Mutating a minibinder against a streptococcal Rgg protein

The target is an HTH-type transcriptional regulator Rgg C-terminal domain-containing protein from Streptococcus, possibly just one domain of it, and the binder is a helical miniprotein of 92 residues. Every structure and binding effect described here comes from computer modelling, with nothing measured at the bench.

Target sequence: MNTKTISLLYRAVINKTRHFLKTDMGTHRVIPLYLFNLELLLKNNLLDSAQFFIDDLENLLTRQGYYFEKNYLLFLKGIYLIKTNQVELGKKECSKAMRICKEYNDSDTIEKLSKTFKSDFVI

Starting design: MKKRPLTEEEIERIVEEFRRKLEEKKAKGEESFDVYKRLASRALAKAANEEQIKKLLRKIVDVIDEIGYEALFSDEELEEKRRRYGEGGELQ

Co-folded model of the target and the binder:
Amino acid sequence: MNTKTISLLYRAVINKTRHFLKTDMGTHRVIPLYLFNLELLLKNNLLDSAQFFIDDLENLLTRQGYYFEKNYLLFLKGIYLIKTNQVELGKKECSKAMRICKEYNDSDTIEKLSKTFKSDFVI
Amino acid sequence: MKKRPLTEEEIERIVEEFRRKLEEKKAKGEESFDVYKRLASRALAKAANEEQIKKLLRKIVDVIDEIGYEALFSDEELEEKRRRYGEGGELQ
Repeated sequence: MNTKTISLLYRAVINKTRHFLKTDMGTHRVIPLYLFNLELLLKNNLLDSAQFFIDDLENLLTRQGYYFEKNYLLFLKGIYLIKTNQVELGKKECSKAMRICKEYNDSDTIEKLSKTFKSDFVI
Repeated sequence: MKKRPLTEEEIERIVEEFRRKLEEKKAKGEESFDVYKRLASRALAKAANEEQIKKLLRKIVDVIDEIGYEALFSDEELEEKRRRYGEGGELQ
């Protein structure tokens, strides 16, 4: 399969944000955009594009103490795994992310993610 | 009831309405990630199928790039969560 064709949505976002990634401040500003686009892609079952955002987010989040974003990504990766037929592994990742949210008393995030992806747990 | 597919003219109108509303919020100093999320979700809800969702999403991203980078960078809730989790970053 041609990765350029699959990644048109991803490429559009990357081409528009590439210059921000040259600095720590720009990277800080881009991470929320990437997380939102990943969430939106997953919610709408656009899984081929979602994989590229996951890979980029993992690279961007290896440093700089983005613990909230790392945990949010962990949950979204779990959703990706569930939707790509790795259901048990995906459930484990989502459960780990939810446990971490509970440890930080982040009930708002627990509620938001549960509501947004409720139908994905009913498989 | 199934939604009928949007015409190209309807898609263009939806994208232009999204652009106009986002520009309005920016001009008022009311840019936020939540505003972007709300407006993008409303636009995508009008699509009848996955193909139209992909088309609308592509066009929405283009609009964001043209005007909306600053609208996506200020989110008081996200910044509060960054601080909360960052202060307890030893939990792993």

The starting design meets the target with four helices. From helix 2, Phe33, Tyr36, Lys37 and Ala40 gather around target Phe36. Helix 3 runs past target Leu46, Leu9 and Val13, and its Asp65 forms a salt bridge with target Lys16. Helix 4 rests on target Phe20, Arg29 and Leu33. Helix 5 mixes packing with charge pairing, as its Lys81, Arg82 and Tyr85 engage a patch that includes target Phe68, Glu69, Tyr104 and Asp106.

Each variant mutates the parent sequence, meaning the best binder design so far.

1. E50P puts proline in helix 3, replacing a glutamate that lies against target Leu46. Computed binding goes down. The variant cannot be placed reliably on the target, but proline lacks a backbone NH and restricts the chain, so it may disturb the helix.

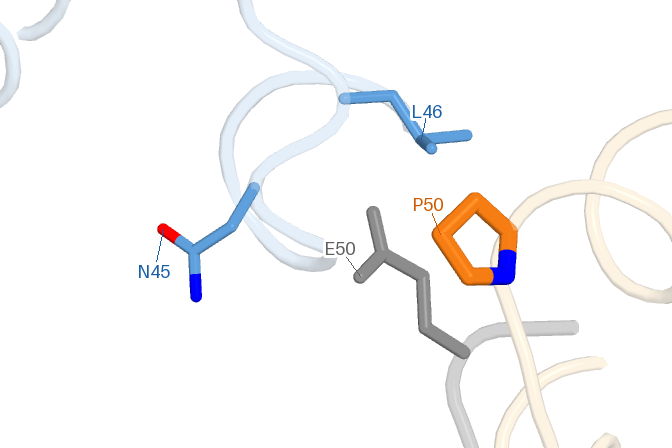
E50P near target Asn45 and Leu46, with the old side chain in gray, the new one in orange and target residues in blue. Here and below, any dashes link polar atoms that lie close in one sampled model; the text goes by what most predictions agree on, which may be fewer bonds.

2. K54L and L57R change two helix 3 residues: Lys54 touches target Leu46, and Leu57 touches target Leu9. The pair is predicted to destabilize the complex. No dependable structure emerges. Placing a charged arginine against leucine could be costly, though the effects of the two mutations cannot be separated.

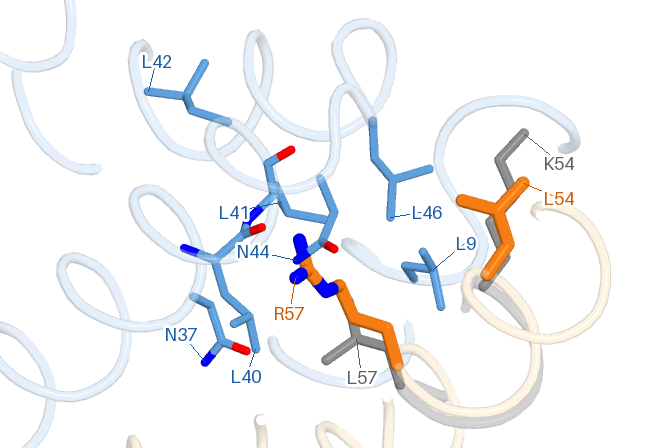
K54L and L57R laid onto the parent's pose, with target residues including Leu9, Leu40, Leu41 and Leu46.

3. E50F replaces the glutamate beside target Leu46 with phenylalanine. Computed binding falls, and the binding geometry is uncertain. Since both proline and an aromatic ring lose to glutamate, this position may prefer a flexible, polar side chain.

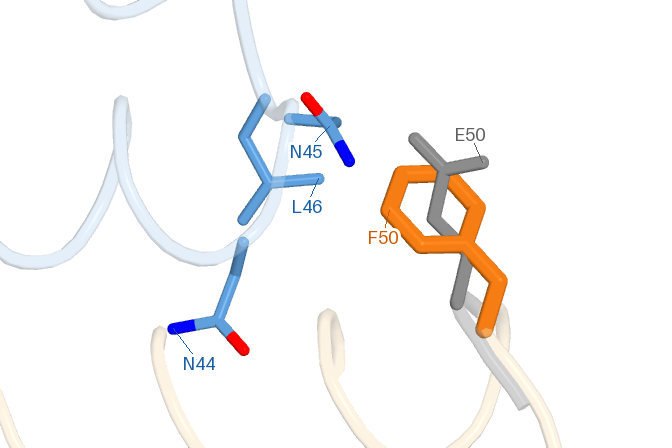
E50F overlaid on the parent's pose beside target Asn44, Asn45 and Leu46.

4. A40Q lengthens a helix 2 side chain whose methyl group sits against target Phe36. The mutation is predicted to destabilize the complex. Its new contacts are unresolved, but glutamine may be too large or too polar for a spot so close to the ring.

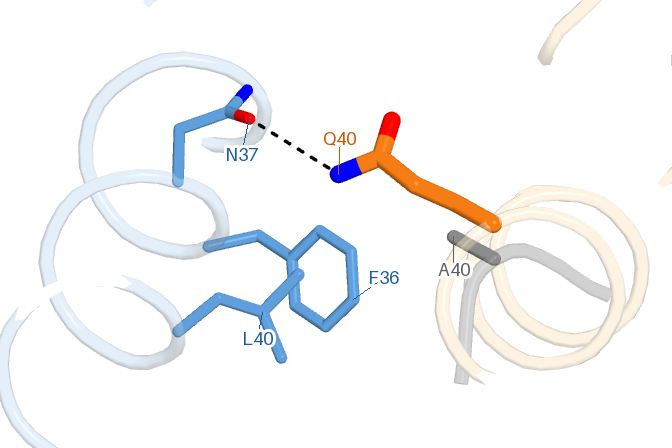
A40Q with target Phe36, Asn37 and Leu40.

5. Q92F changes the binder's C-terminal residue, a loop glutamine with no lasting target contact. Computed binding goes down. The model settles on no clear arrangement, leaving the loss unexplained, and the starting design remains the parent sequence.

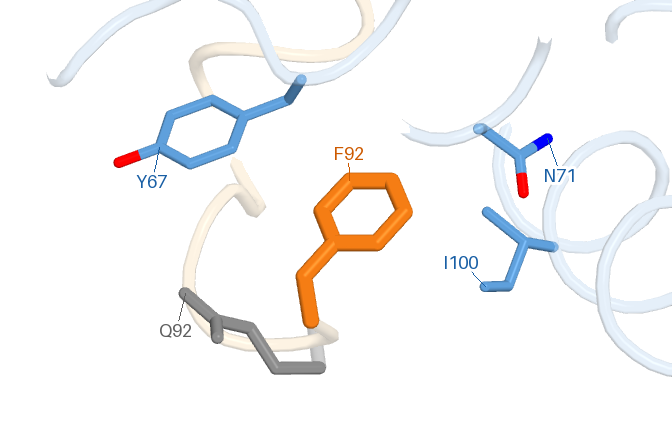
Q92F with target Tyr67, Asn71 and Ile100.

6. Y69W enlarges the helix 4 aromatic that rests on target Phe20. This is predicted to stabilize the complex, and Y69W enters the parent sequence. The binder shifts, with Trp69 now spanning target Val13, Lys16, Thr17 and Leu33. Binder Glu70 takes over the contact with target Phe20, and binder Tyr36 gains a hydrogen bond to target Asn37, while helix 5 gives up some contacts. The broad indole ring probably covers this largely nonpolar surface better than tyrosine can.

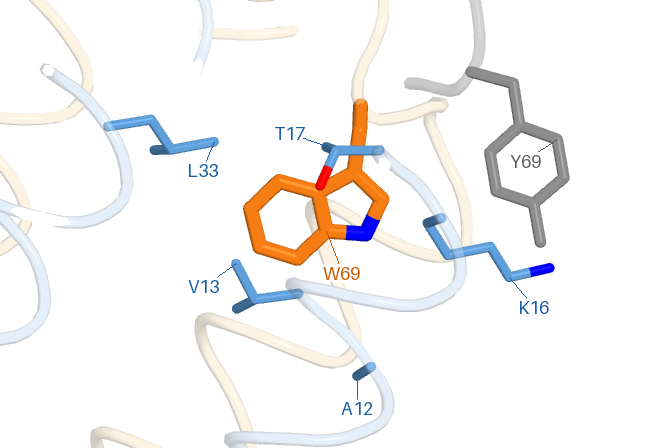
Y69W, with the old binder laid onto the new pose, among target Ala12, Val13, Lys16, Thr17 and Leu33.

7. K37T and K81Q remove two positive charges. In helix 2, Lys37 lies on target Phe36, close to the like charge of target Lys112; in helix 5, Lys81 has no consistent partner in this parent. Computed binding drops sharply, with no trustworthy placement of the binder. Lost packing from the long lysine chain at 37 may outweigh any relief from repulsion, but neither mutation is tested alone.

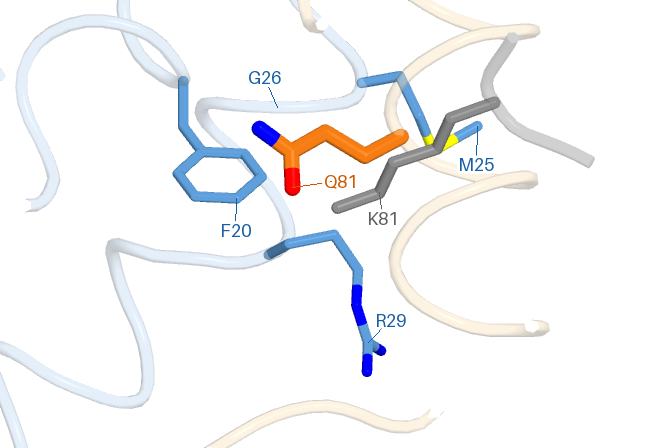
K81Q superimposed on the parent's pose, with target Phe20, Met25, Gly26 and Arg29.

8. K54L, on its own, swaps the lysine against target Leu46 for leucine. It is predicted to destabilize the complex severely. Leucine beside leucine looks chemically reasonable, and the modelled structure is too uncertain to explain the drop.

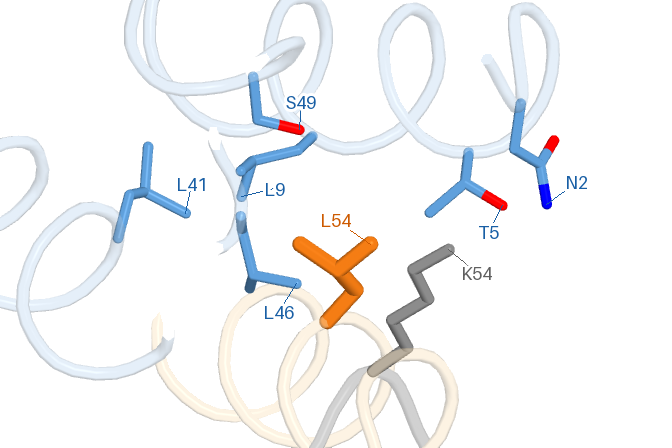
K54L with target residues including Thr5, Leu9, Leu41 and Leu46.

9. E31I and K54L combine a change at a loop glutamate, which has no regular target contact, with the same swap beside target Leu46. Computed binding goes down. Ile31 finds no stable partner, while Leu54 reaches target Met1, Leu9 and Leu46. Binder Tyr36 loses its hydrogen bond to target Asn37, but the contacts do not clearly explain why the added packing brings no gain.

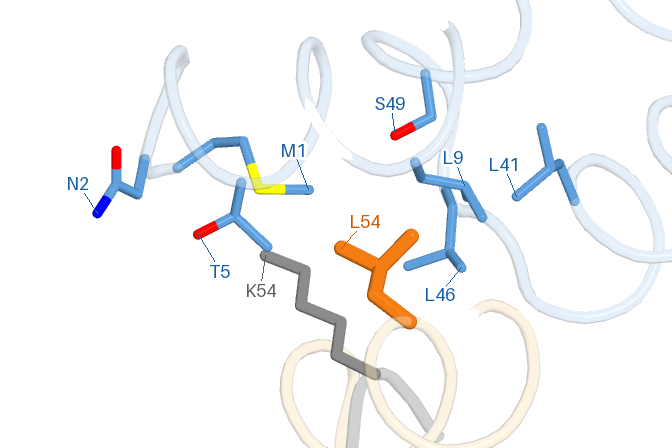
K54L amid target residues including Met1, Leu9 and Leu46.

10. Y36W and E77Y alter helices 2 and 5. Tyr36 contacts target Leu33 and Phe36 and hydrogen-bonds to target Asn37, whereas Glu77 holds no firm contact. Together they are predicted to destabilize the complex. The binder moves, neither new ring engages the target consistently, and binder Glu70 leaves target Phe20. Tryptophan may be too bulky for the tyrosine's site, although E77Y could contribute.

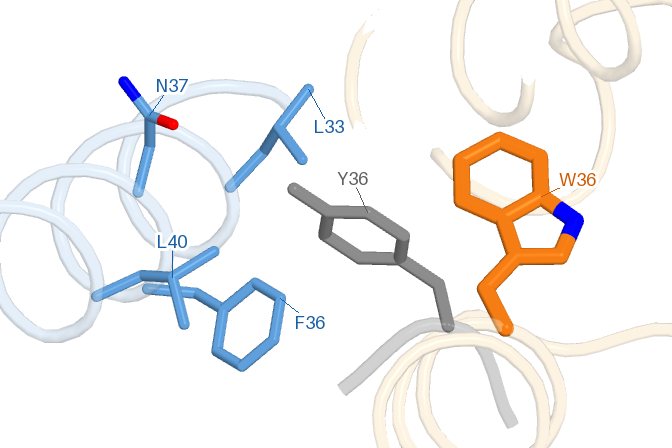
Y36W with target Leu33, Phe36, Asn37 and Leu40.

11. E70W puts tryptophan in helix 4 where glutamate leans on target Phe20. Computed binding declines. With no reliable structure the cause is open, though a second large ring next to binder Trp69 might crowd the site.

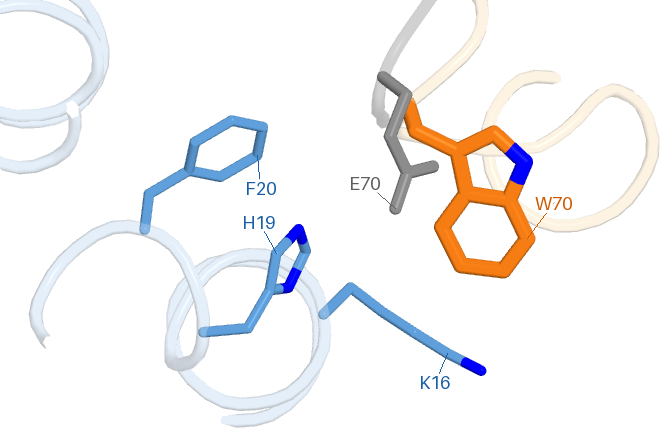
E70W laid onto the parent's pose near target Lys16, His19 and Phe20.

12. K54L and W69G replace the lysine on target Leu46 and the tryptophan across target Val13, Lys16, Thr17 and Leu33. The combination is predicted to destabilize the complex. In a shifted pose, Leu54 meets target Leu9 and Leu46, but Gly69 keeps none of the ring's contacts. Glycine likely leaves a gap and loosens helix 4, though K54L alone also does poorly in this parent.

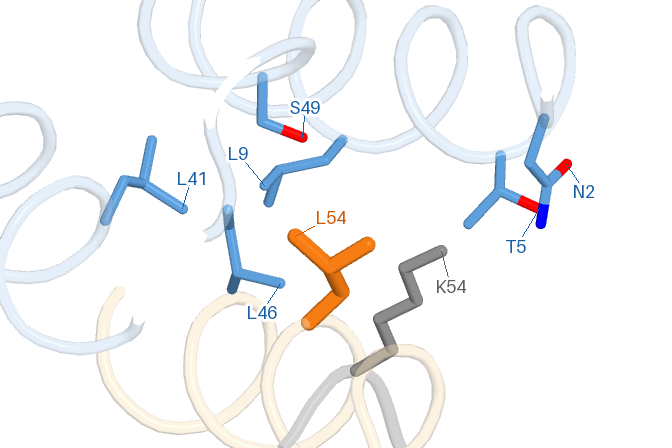
K54L beside target residues including Leu9, Leu41 and Leu46.

13. S41T and L44V bring β-branched side chains into helix 2, where Ser41 grazes target Phe36 and Leu40, and Leu44 rests on target Leu40. Computed binding goes up, and both mutations are carried forward. The new residues keep much the same contacts, but the binder repositions: its Leu57 reaches target Tyr10, and its Lys37 moves away from target Lys112. The gain may come from this overall fit, and cannot be assigned to either mutation.

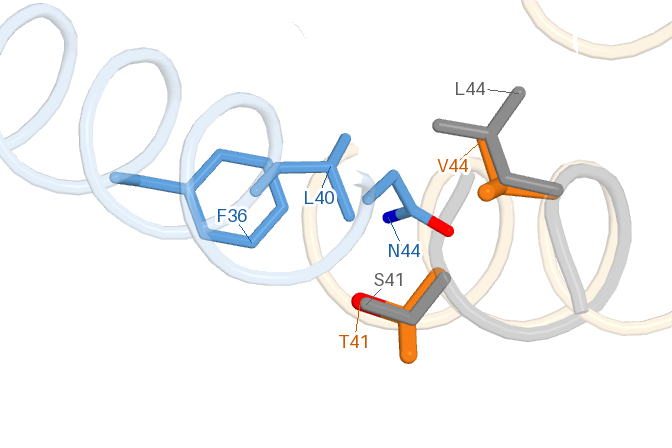
S41T and L44V with target Phe36, Leu40 and Asn44.

14. I14V and K54L trim a helix 1 isoleucine outside the interface and replace the lysine that now touches target Ile6 and Leu46. This variant is predicted to stabilize the complex and becomes the parent sequence. Leu54 nestles against target Thr5, Leu9 and Leu46, and as the pose shifts, binder Asp62 gains a salt bridge to target Lys16. Leucine plausibly suits this mostly nonpolar patch, but its earlier losses suggest that any benefit depends on I14V, the helix 2 mutations, or both.

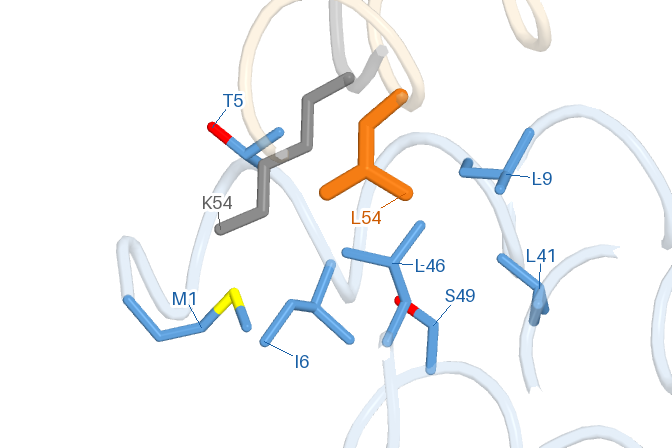
K54L among target residues including Thr5, Ile6, Leu9 and Leu46.

15. W69G removes the ring that now covers target Lys16, Thr17, Phe20 and Leu33. Computed binding goes down steeply, and the binder's position becomes uncertain. This single mutation isolates the value of Trp69, probably a mix of its packing and a steadier helix than glycine allows.

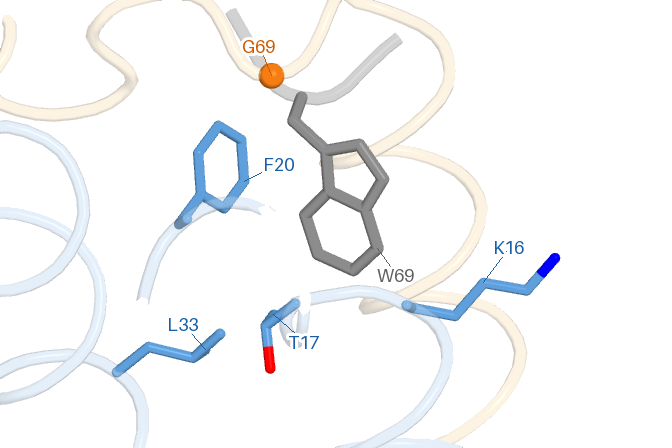
W69G with target Lys16, Thr17, Phe20 and Leu33.

16. Y85E replaces a helix 5 tyrosine that sits among target Tyr67, Phe68 and Tyr104 and hydrogen-bonds to target Asp106. The mutation is predicted to destabilize the complex greatly. Glu85 makes no persistent contact, the pose changes, and binder Leu78 loses target Pro32 and Phe68. Glutamate presumably cannot replace the aromatic packing, and target Asp106 may repel it.

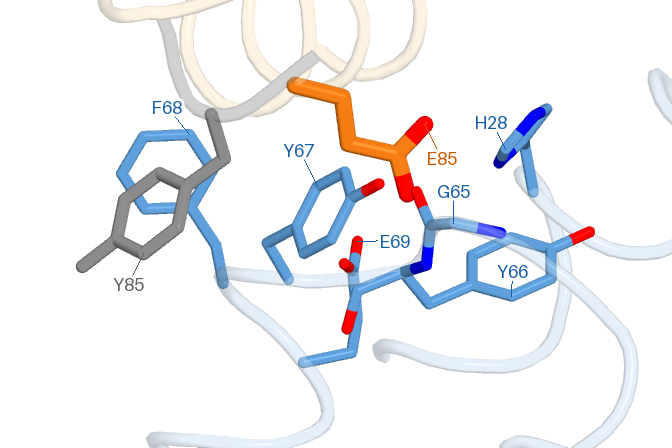
Y85E, with the old binder laid onto the new pose, near target residues including Tyr67, Phe68 and Glu69.

17. K55R keeps the positive charge at a helix 3 position that does not regularly touch the target. Computed binding rises, and the mutation is kept. Arg55 has no lasting partner either, so the contacts do not explain the gain; arginine's somewhat greater tendency to form helices is one possibility.

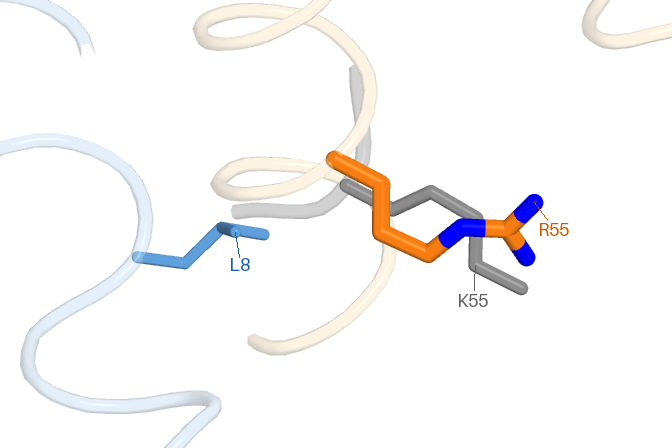
K55R with target Leu8.

The best design is variant 17, which carries I14V, S41T, L44V, K54L, K55R and Y69W. Its computed binding is far above that of the starting design, and its interface is predicted with confidence.

Final design: MKKRPLTEEEIERVVEEFRRKLEEKKAKGEESFDVYKRLATRAVAKAANEEQILRLLRKIVDVIDEIGWEALFSDEELEEKRRRYGEGGELQ

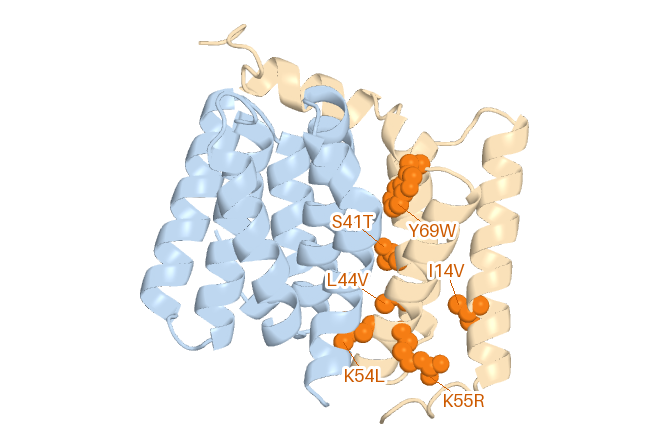
The whole final complex, with the target in pale blue, the binder in pale orange and side chains that differ from the start as orange spheres.

For this target, the predictions favor two aromatic anchors on the binder. Tryptophan at 69 covers target Thr17, Phe20 and Leu33, while tyrosine at 85 packs among target Tyr67, Phe68 and Tyr104 and hydrogen-bonds to target Asp106. Around target Phe36, they favor keeping the binder's Tyr36, long Lys37 and small Ala40, with threonine at 41 and valine at 44 as a pair.

Along helix 3, the favored design presents nonpolar Ile53, Leu54, Leu57 and Val61 to the strip formed by target Leu46, Leu9 and Val13, although leucine at 54 is favored only alongside the other retained mutations. Salt bridges complete the modelled interface, joining binder Asp62 and Asp65 to target Lys16, and binder Lys81, Arg82 and Arg84 to the target's acidic Glu69, Asp106 and Asp108. None of these is tested individually.

The predictions argue against stripping either anchor, putting proline at binder position 50 or lengthening Ala40 to glutamine. They also discourage adding rings simply for more hydrophobic surface: new aromatics at binder positions 50, 70 and 92 each lower computed binding.